Editing a minibinder against a Runella MmcQ/YjbR family protein

The target was a MmcQ/YjbR family DNA-binding protein from Runella.

Target sequence: MIDVEQAYTILSGVPTAVEVPHFDKPAYKIRGKIFATFNIENKWVTIKLTPEQQTIWCEDPSFYPVPNKWGQYGWTHVDLNRVKKAAFIGAIETACHNIINKEPNRKRK

Starting binder sequence: MSKFLKKLIKYVKSEDADTLEDIADAVFQFFFEEAGYTEDATDEQMKIFDKYLKAVVKVIRKEQKQ

Here is the predicted structure of the unmutated complex.
Amino acid sequence: MIDVEQAYTILSGVPTAVEVPHFDKPAYKIRGKIFATFNIENKWVTIKLTPEQQTIWCEDPSFYPVPNKWGQYGWTHVDLNRVKKAAFIGAIETACHNIINKEPNRKRK
Amino acid sequence: MSKFLKKLIKYVKSEDADTLEDIADAVFQFFFEEAGYTEDATDEQMKIFDKYLKAVVKVIRKEQKQ
Repeated sequence: MIDVEQAYTILSGVPTAVEVPHFDKPAYKIRGKIFATFNIENKWVTIKLTPEQQTIWCEDPSFYPVPNKWGQYGWTHVDLNRVKKAAFIGAIETACHNIINKEPNRKRK
Repeated sequence: MSKFLKKLIKYVKSEDADTLEDIADAVFQFFFEEAGYTEDATDEQMKIFDKYLKAVVKVIRKEQKQ
């Protein structure tokens, strides 16, 4: 279980990540790309995983796909009332790693 | 093609998105930033998203053949 203050601390503590407002909820960017949003009222964080990663993480019932096409492309709700801190941190790191370690094809020379 | 679609295609190309998964990721980022979409998108918003995604895929795939 993670409360709202702990979730803010973890999300805001991601190196080089910045919080931006997106309508009525915070969103989190790294290298100009959104990797997470935080729905404070519903107590979930939504992260971008690959569909393959999503399948693995959702074996933990604290994680479940967004119930629309966002979920089909890997966006995943994390239930803050259920998730363990280590799992939450690990999932956030996975989402960020996908952005940080992605190389554009045109730079491969 | 519309100004919005042209800007979207330019963005997707700037990301060097080749696979369907990478193209979809780029289109999601663009819709998040430029159209104000979130994971709470309505069914109508997702229909619009899907229409643009298909259009972008068609353009990118055509250029890959040439």

All structures and binding outcomes described here were computed, not measured.

The first mutant, E39Q, was predicted to bind about as tightly as the starting design, which remained the running best. Binder E39, in a loop, had formed a salt bridge with target K25. Glutamine gave that up, but kept the hydrogen bond to target T37 and the packing against T46, V66 and W70, and also reached W75. A negative charge therefore seemed dispensable here.

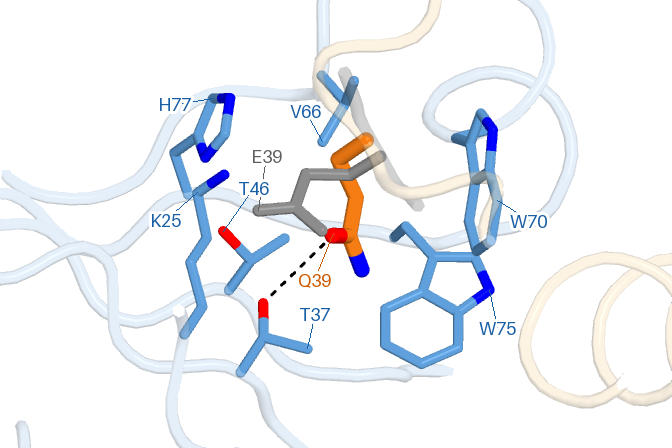
E39Q, with the old side chain in gray, the new one in orange, and target residues including K25, T37 and W75 in blue. The close-ups each come from a single predicted structure, whose polar contacts are dashed; a bond that most other predictions lack is treated as absent in the text.

With Q29L+E39S, predicted binding was weaker. Binder Q29, on helix 2, had rested against target K33 and I34 and hydrogen-bonded to the I34 backbone. A leucine side chain cannot make that bond, and serine at binder position 39 offers little surface for packing. Either loss could have mattered, but the mutant could not be placed reliably on the target.

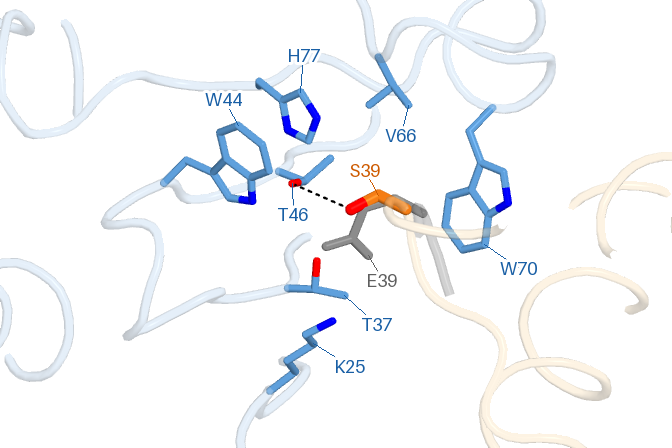
E39S, shown with target K25, T37, T46, V66 and W70.

F32Q left predicted binding essentially unchanged. On helix 2, binder F32 had lain against target H22, A27, I34, T37 and W70. Q32 kept I34 and W70, added W75 and made a backbone hydrogen bond to H22, suggesting that this site did not require an aromatic ring.

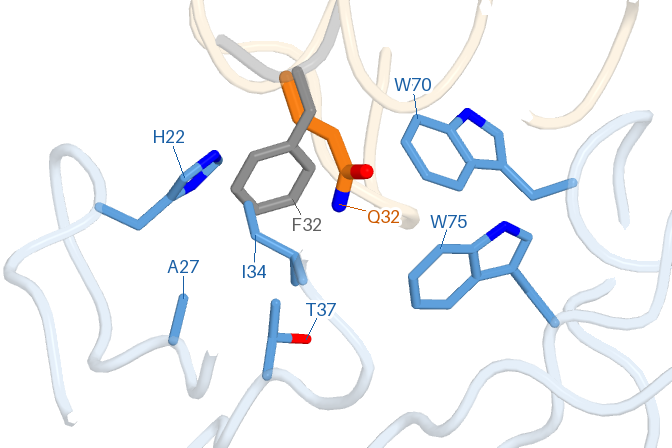
F32Q among target H22, I34, W70 and W75.

Q29M+E33F was predicted to bind more weakly than the running best. These helix 2 edits removed the groups behind two polar links, the hydrogen bond from binder Q29 to the target I34 backbone and the salt bridge from binder E33 to target K29. No dependable model of the complex emerged, so what the hydrophobic replacements touched was unknown.

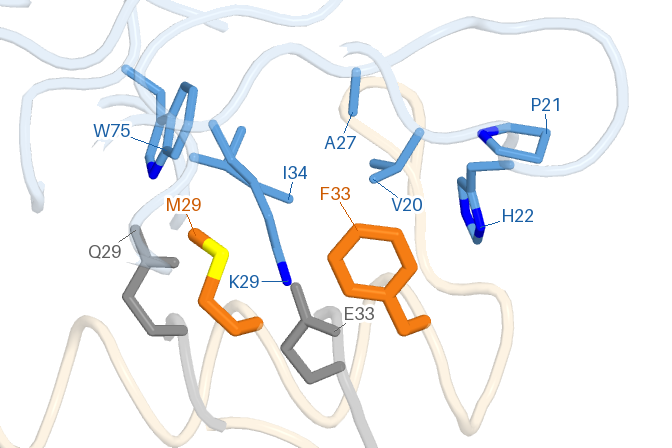
Q29M+E33F, shown with target H22, K29 and I34.

The mutant Q29D+F32Q also bound more weakly in the prediction. Binder D29 formed a salt bridge with target K33 but lost both the packing and the hydrogen bond at I34, while binder Q32 touched only target W70 and W75. Since F32Q alone had been neutral, Q29D was the likelier cause, perhaps because a new charge pair could not replace the hold on target I34.

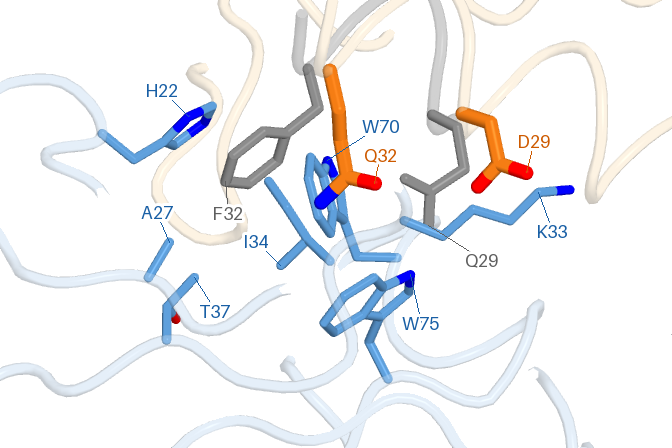
Q29D+F32Q beside target K33, I34, W70 and W75.

F32W made no appreciable difference to predicted binding. The larger ring still met target H22, A27 and I34 but no longer touched T37 or W70, and elsewhere binder D16 came against target R108. Extra bulk at binder position 32 appeared to be tolerated without being useful.

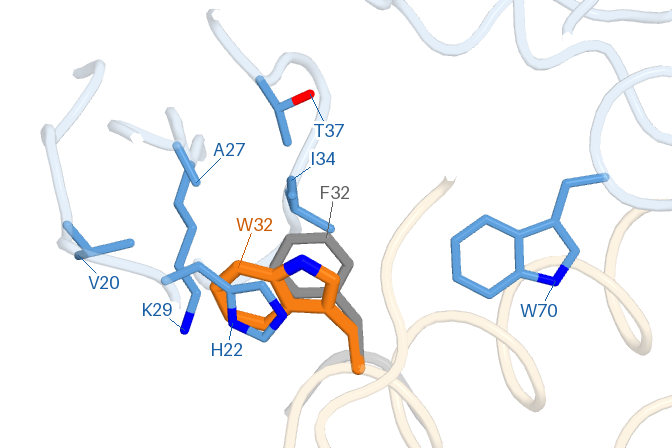
F32W, shown with target H22, A27, I34 and W70.

Weaker binding was predicted for E21F+F32T. On helix 2, binder F21 kept the glutamate's contact with target P51 and added T50, whereas binder T32 retained only target H22 and I34. Threonine is short and, being branched near the backbone, suits helices poorly. That may have contributed, although neither edit was tried alone.

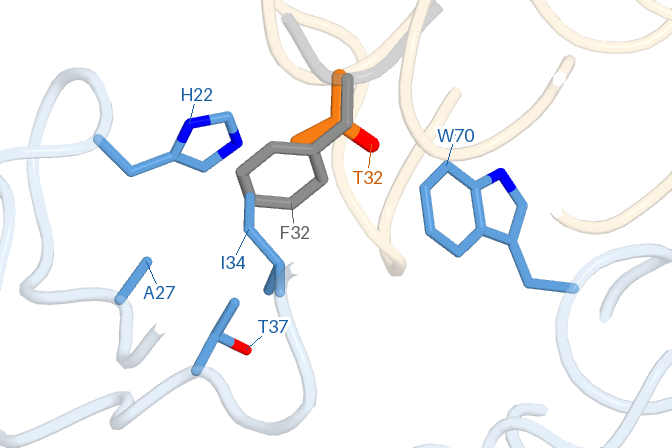
F32T, shown with target H22, A27, I34 and T37.

The loop mutant E39I+A41T was predicted to bind about as well as the running best. Binder I39 packed against target T46, V66 and W75, giving up the glutamate's links to K25, T37 and W70. Binder T41 hydrogen-bonded to and leaned on target W70, which alanine had only grazed, and binder F49 also reached that ring. The gains and losses may have cancelled.

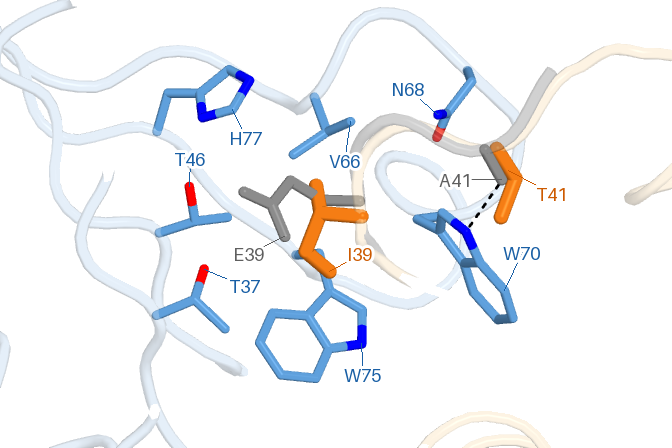
E39I+A41T near target T46, V66, W70 and W75.

For F32L+E33M, predicted binding again held level. Binder L32 made the same contacts as the lone glutamine edit had, with target H22, I34, W70 and W75. Binder M33 exchanged the salt bridge to target K29 for packing on K29 and I34, and binder T38 gained a hydrogen bond to target K25. In this setting, the salt bridge looked replaceable.

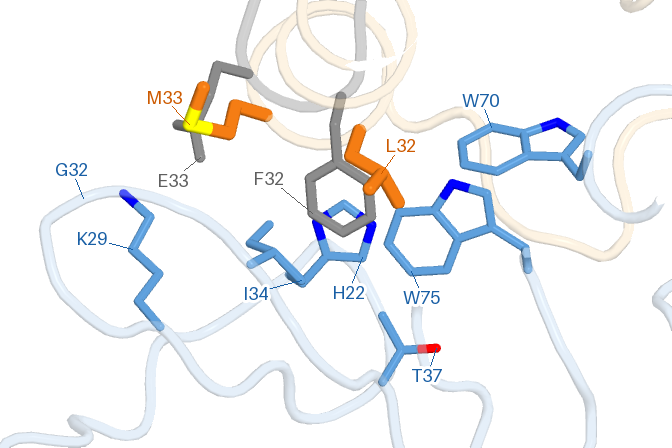
F32L+E33M beside target K29, I34, W70 and W75.

D25S+G36M was predicted to bind more weakly. Binder D25, on helix 2, had paired with the positive charge of target K48, which serine hardly reached. In the loop, binder M36 settled against target F23, where glycine had made little contact. The lost salt bridge may have outweighed that packing, though replacing a flexible glycine could also have had a cost.

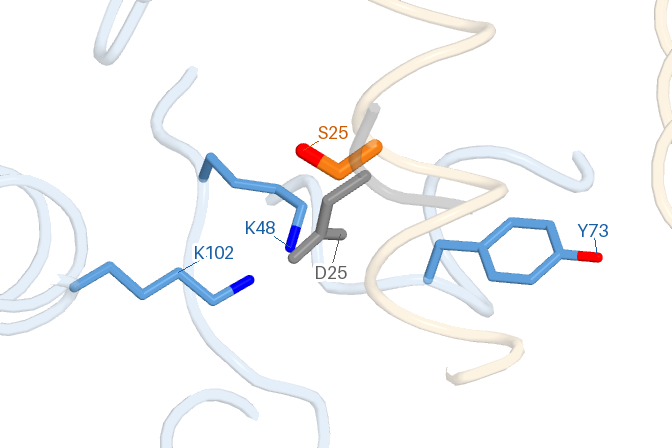
D25S, shown with target K48, Y73 and K102.

Predicted binding also weakened with D25S+F32E, and the starting design remained the running best. The mutant had no trustworthy position on the target, so its contacts could not be read. It lacked the acid that had paired with target K48 and put a charge where phenylalanine had met largely nonpolar target residues, both plausible penalties.

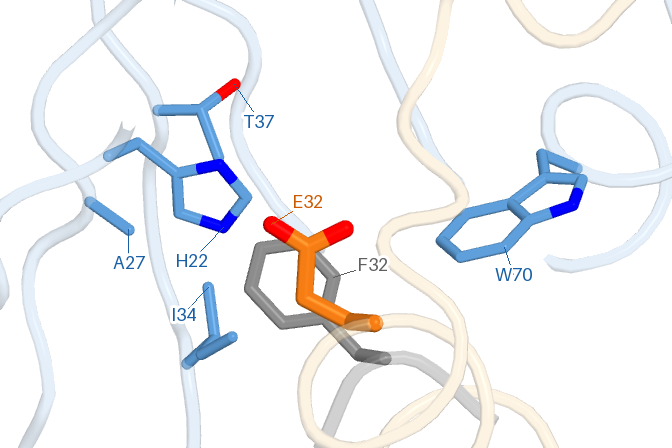
F32E, shown with target H22, A27, I34 and W70.

E39P was predicted to bind more tightly and became the running best. Proline lost the salt bridge to target K25 and the hydrogen bond to T37, but nestled against T37, T46, V66, W70 and W75 and kept the backbone hydrogen bond to N68. Next to it, binder D40 gained a hydrogen bond to target N39 and packing on K25. Glutamine and isoleucine had also reached target W75 without benefit, so that contact was an unlikely explanation by itself. Proline's compact ring may have fitted the patch better, or restrained the loop in a suitable shape.

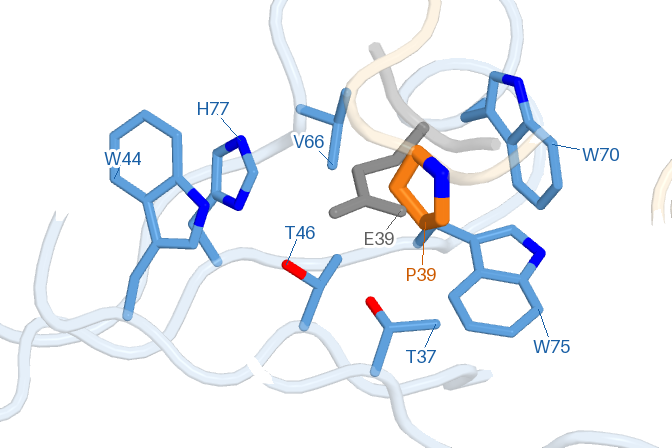
E39P among target T37, T46, V66, W70 and W75.

Added to E39P, E21Q+F32Q tightened predicted binding further, and both edits were carried forward. In the E39P design, binder E21 had sat close to target E52, one negative charge beside another. Neutral Q21 avoided this, lay against target P51 and Y73, and hydrogen-bonded to the Y73 backbone. Binder Q32 traded packing on target H22 and A27 for W70 and W75, while the binder loop lost backbone hydrogen bonds to target W70 and N68. The earlier neutral result for F32Q pointed toward E21Q as the helpful edit, but it came from a design without P39 and did not settle the matter.

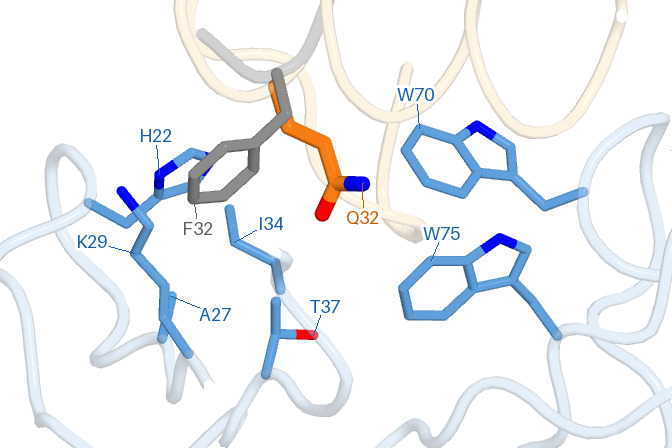
F32Q, shown with target H22, A27, I34, W70 and W75.

Tighter binding was also predicted for Q32M+T38D, which became the running best. Binder M32 lost the backbone hydrogen bond to target H22 but added F23 to its packing on I34, W70 and W75, a hydrophobic group well suited to a flexible, nonpolar side chain. In the loop, binder T38 had simply touched target K25, whereas D38 formed a salt bridge with it and also met F23. Either edit, or both, could have supplied the gain.

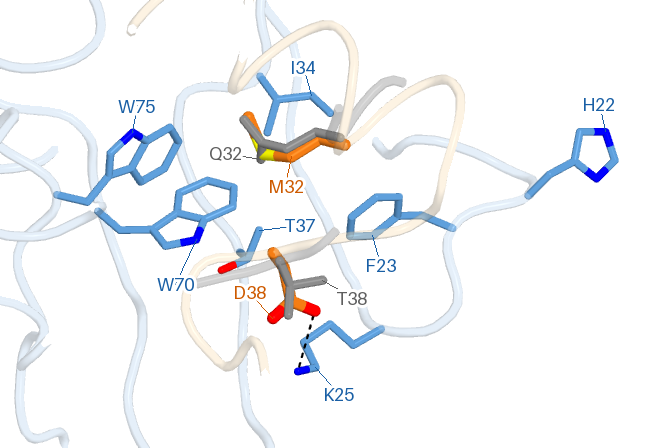
Q32M+T38D beside target F23, K25, I34, W70 and W75.

E15Q+A24W was predicted to bind far more weakly than this running best. On helix 1, the salt bridge from binder E15 to target K33 became a hydrogen bond. On helix 2, binder W24 touched target Y73 as alanine had, but binder L20 lost its contact with that tyrosine. Binder D38 and P39 also slipped off target F23 and T37, respectively. The bulky ring may have shifted the binder, though its effect could not be separated from the lost charge.

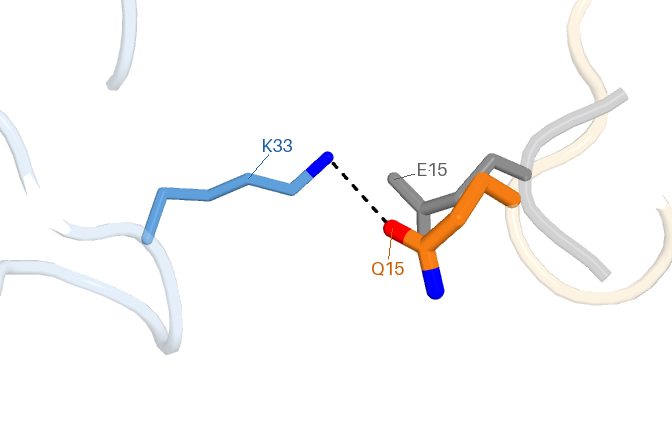
E15Q next to target K33.

The single edit E15W weakened predicted binding. Tryptophan lay against target K33 and made a backbone hydrogen bond to R106, but could not form the salt bridge. Despite new loop contacts with target H22, binder M32 and D38 both lost target F23. Together with the preceding mutant, this suggested that target K33 was better served by an acid at binder position 15.

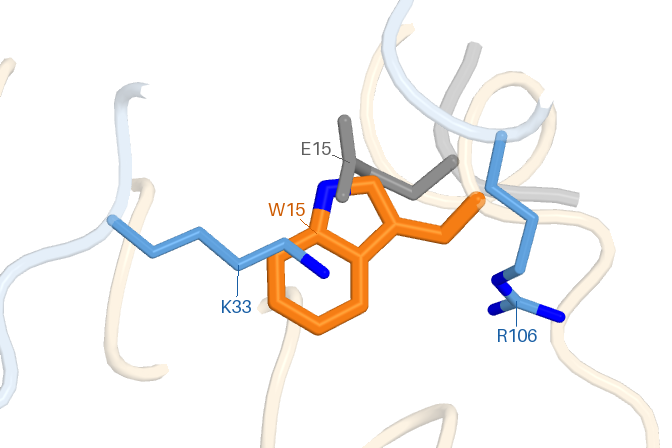
E15W, shown with target K33 and R106.

With Q21G+E33P, the design was predicted to bind much more weakly. Binder G21 scarcely met target Y73, losing the glutamine's packing and hydrogen bond. Binder P33 lost the salt bridge to target K29 and only brushed I34. Glycine and proline both tend to destabilize helices, so helix 2 itself may have suffered, in contrast to the loop where proline had helped.

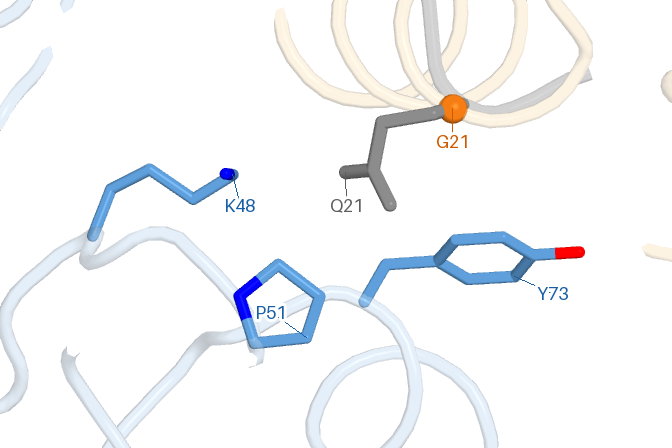
Q21G, shown with target K48, P51 and Y73.

Far weaker binding was predicted for D22W+D25R as well. Binder D22 and D25, on helix 2, had formed salt bridges with target K102 and K48, respectively. The mutant's placement was too uncertain to assign contacts, but removing both acids and introducing a positive charge probably made it a poor match for these lysines.

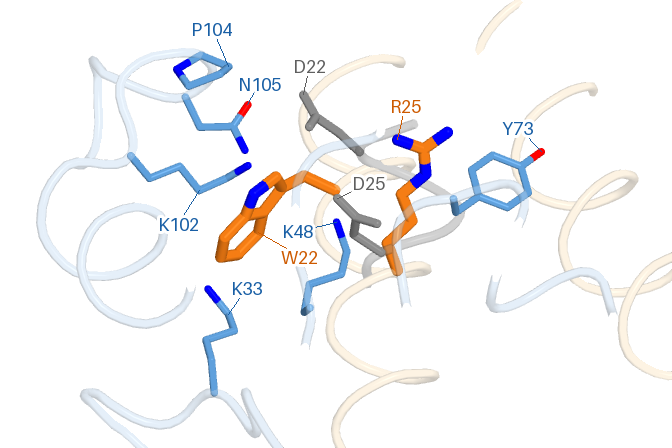
D22W+D25R laid onto the earlier design's pose, with target K48, Y73 and K102.

D40E+D50L was predicted to bind much more weakly, leaving the running best unchanged. In the loop, binder E40 kept the aspartate's interactions with target K25, N39 and W44. On helix 3, binder L50 still touched target K69 but could not pair with its charge. Elsewhere, binder L20 lost target Y73 and binder M32 and D38 lost target F23, while binder F28 and Y37 gained contacts. The missing salt bridge was a plausible contributor, but the contacts did not fully explain so large a drop.

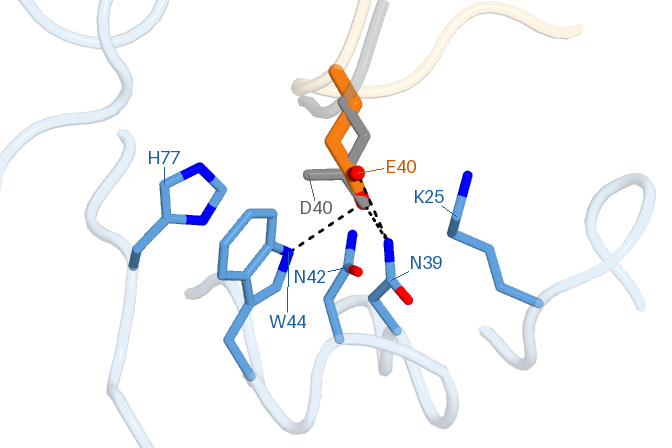
D40E beside target K25, N39 and W44.

The best design overall carried E21Q+F32M+T38D+E39P. It was predicted to bind far more tightly than the starting design, and its interface was modelled with confidence.

Final binder sequence: MSKFLKKLIKYVKSEDADTLQDIADAVFQFFMEEAGYDPDATDEQMKIFDKYLKAVVKVIRKEQKQ

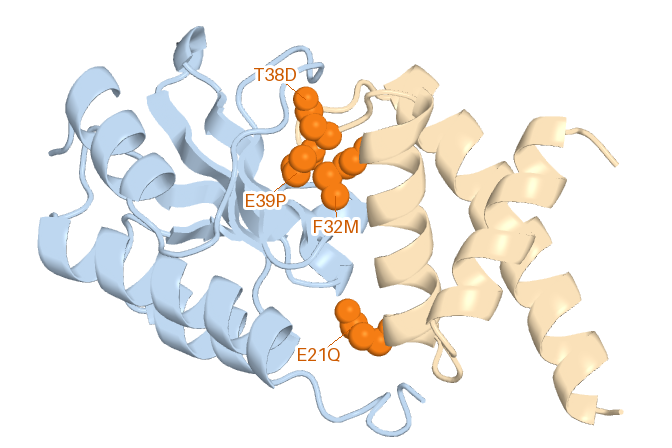
The whole final complex, with the target in pale blue, the binder in pale orange, and the side chains of E21Q+F32M+T38D+E39P as orange spheres.

The predictions favored a binder that covered the target's hydrophobic surface around I34, W70, Y73 and W75 using helix 2 and the following loop. Proline at binder position 39 was the only edit shown to help by itself. Position 32 accepted several medium or large uncharged side chains, with methionine in the best design, and the unedited binder F28 lay against target W70 and Y73. Glutamine was favored at binder positions 21 and 29, where it could both pack and hydrogen-bond to the target backbone.

Around this core, the predictions favored acids facing the target's lysines: binder E15 with target K33, D22 with K102, D25 with K48, D38 and D40 with K25, and D50 with K69. The pairing of binder E33 with target K29 seemed less essential. Most of these preferences came from paired edits and so remained tentative for any single position. With that caution, the changes to avoid were removing or reversing the favored charges, putting glycine or proline into helix 2, adding bulk at binder position 24, and placing a short or charged side chain at position 32.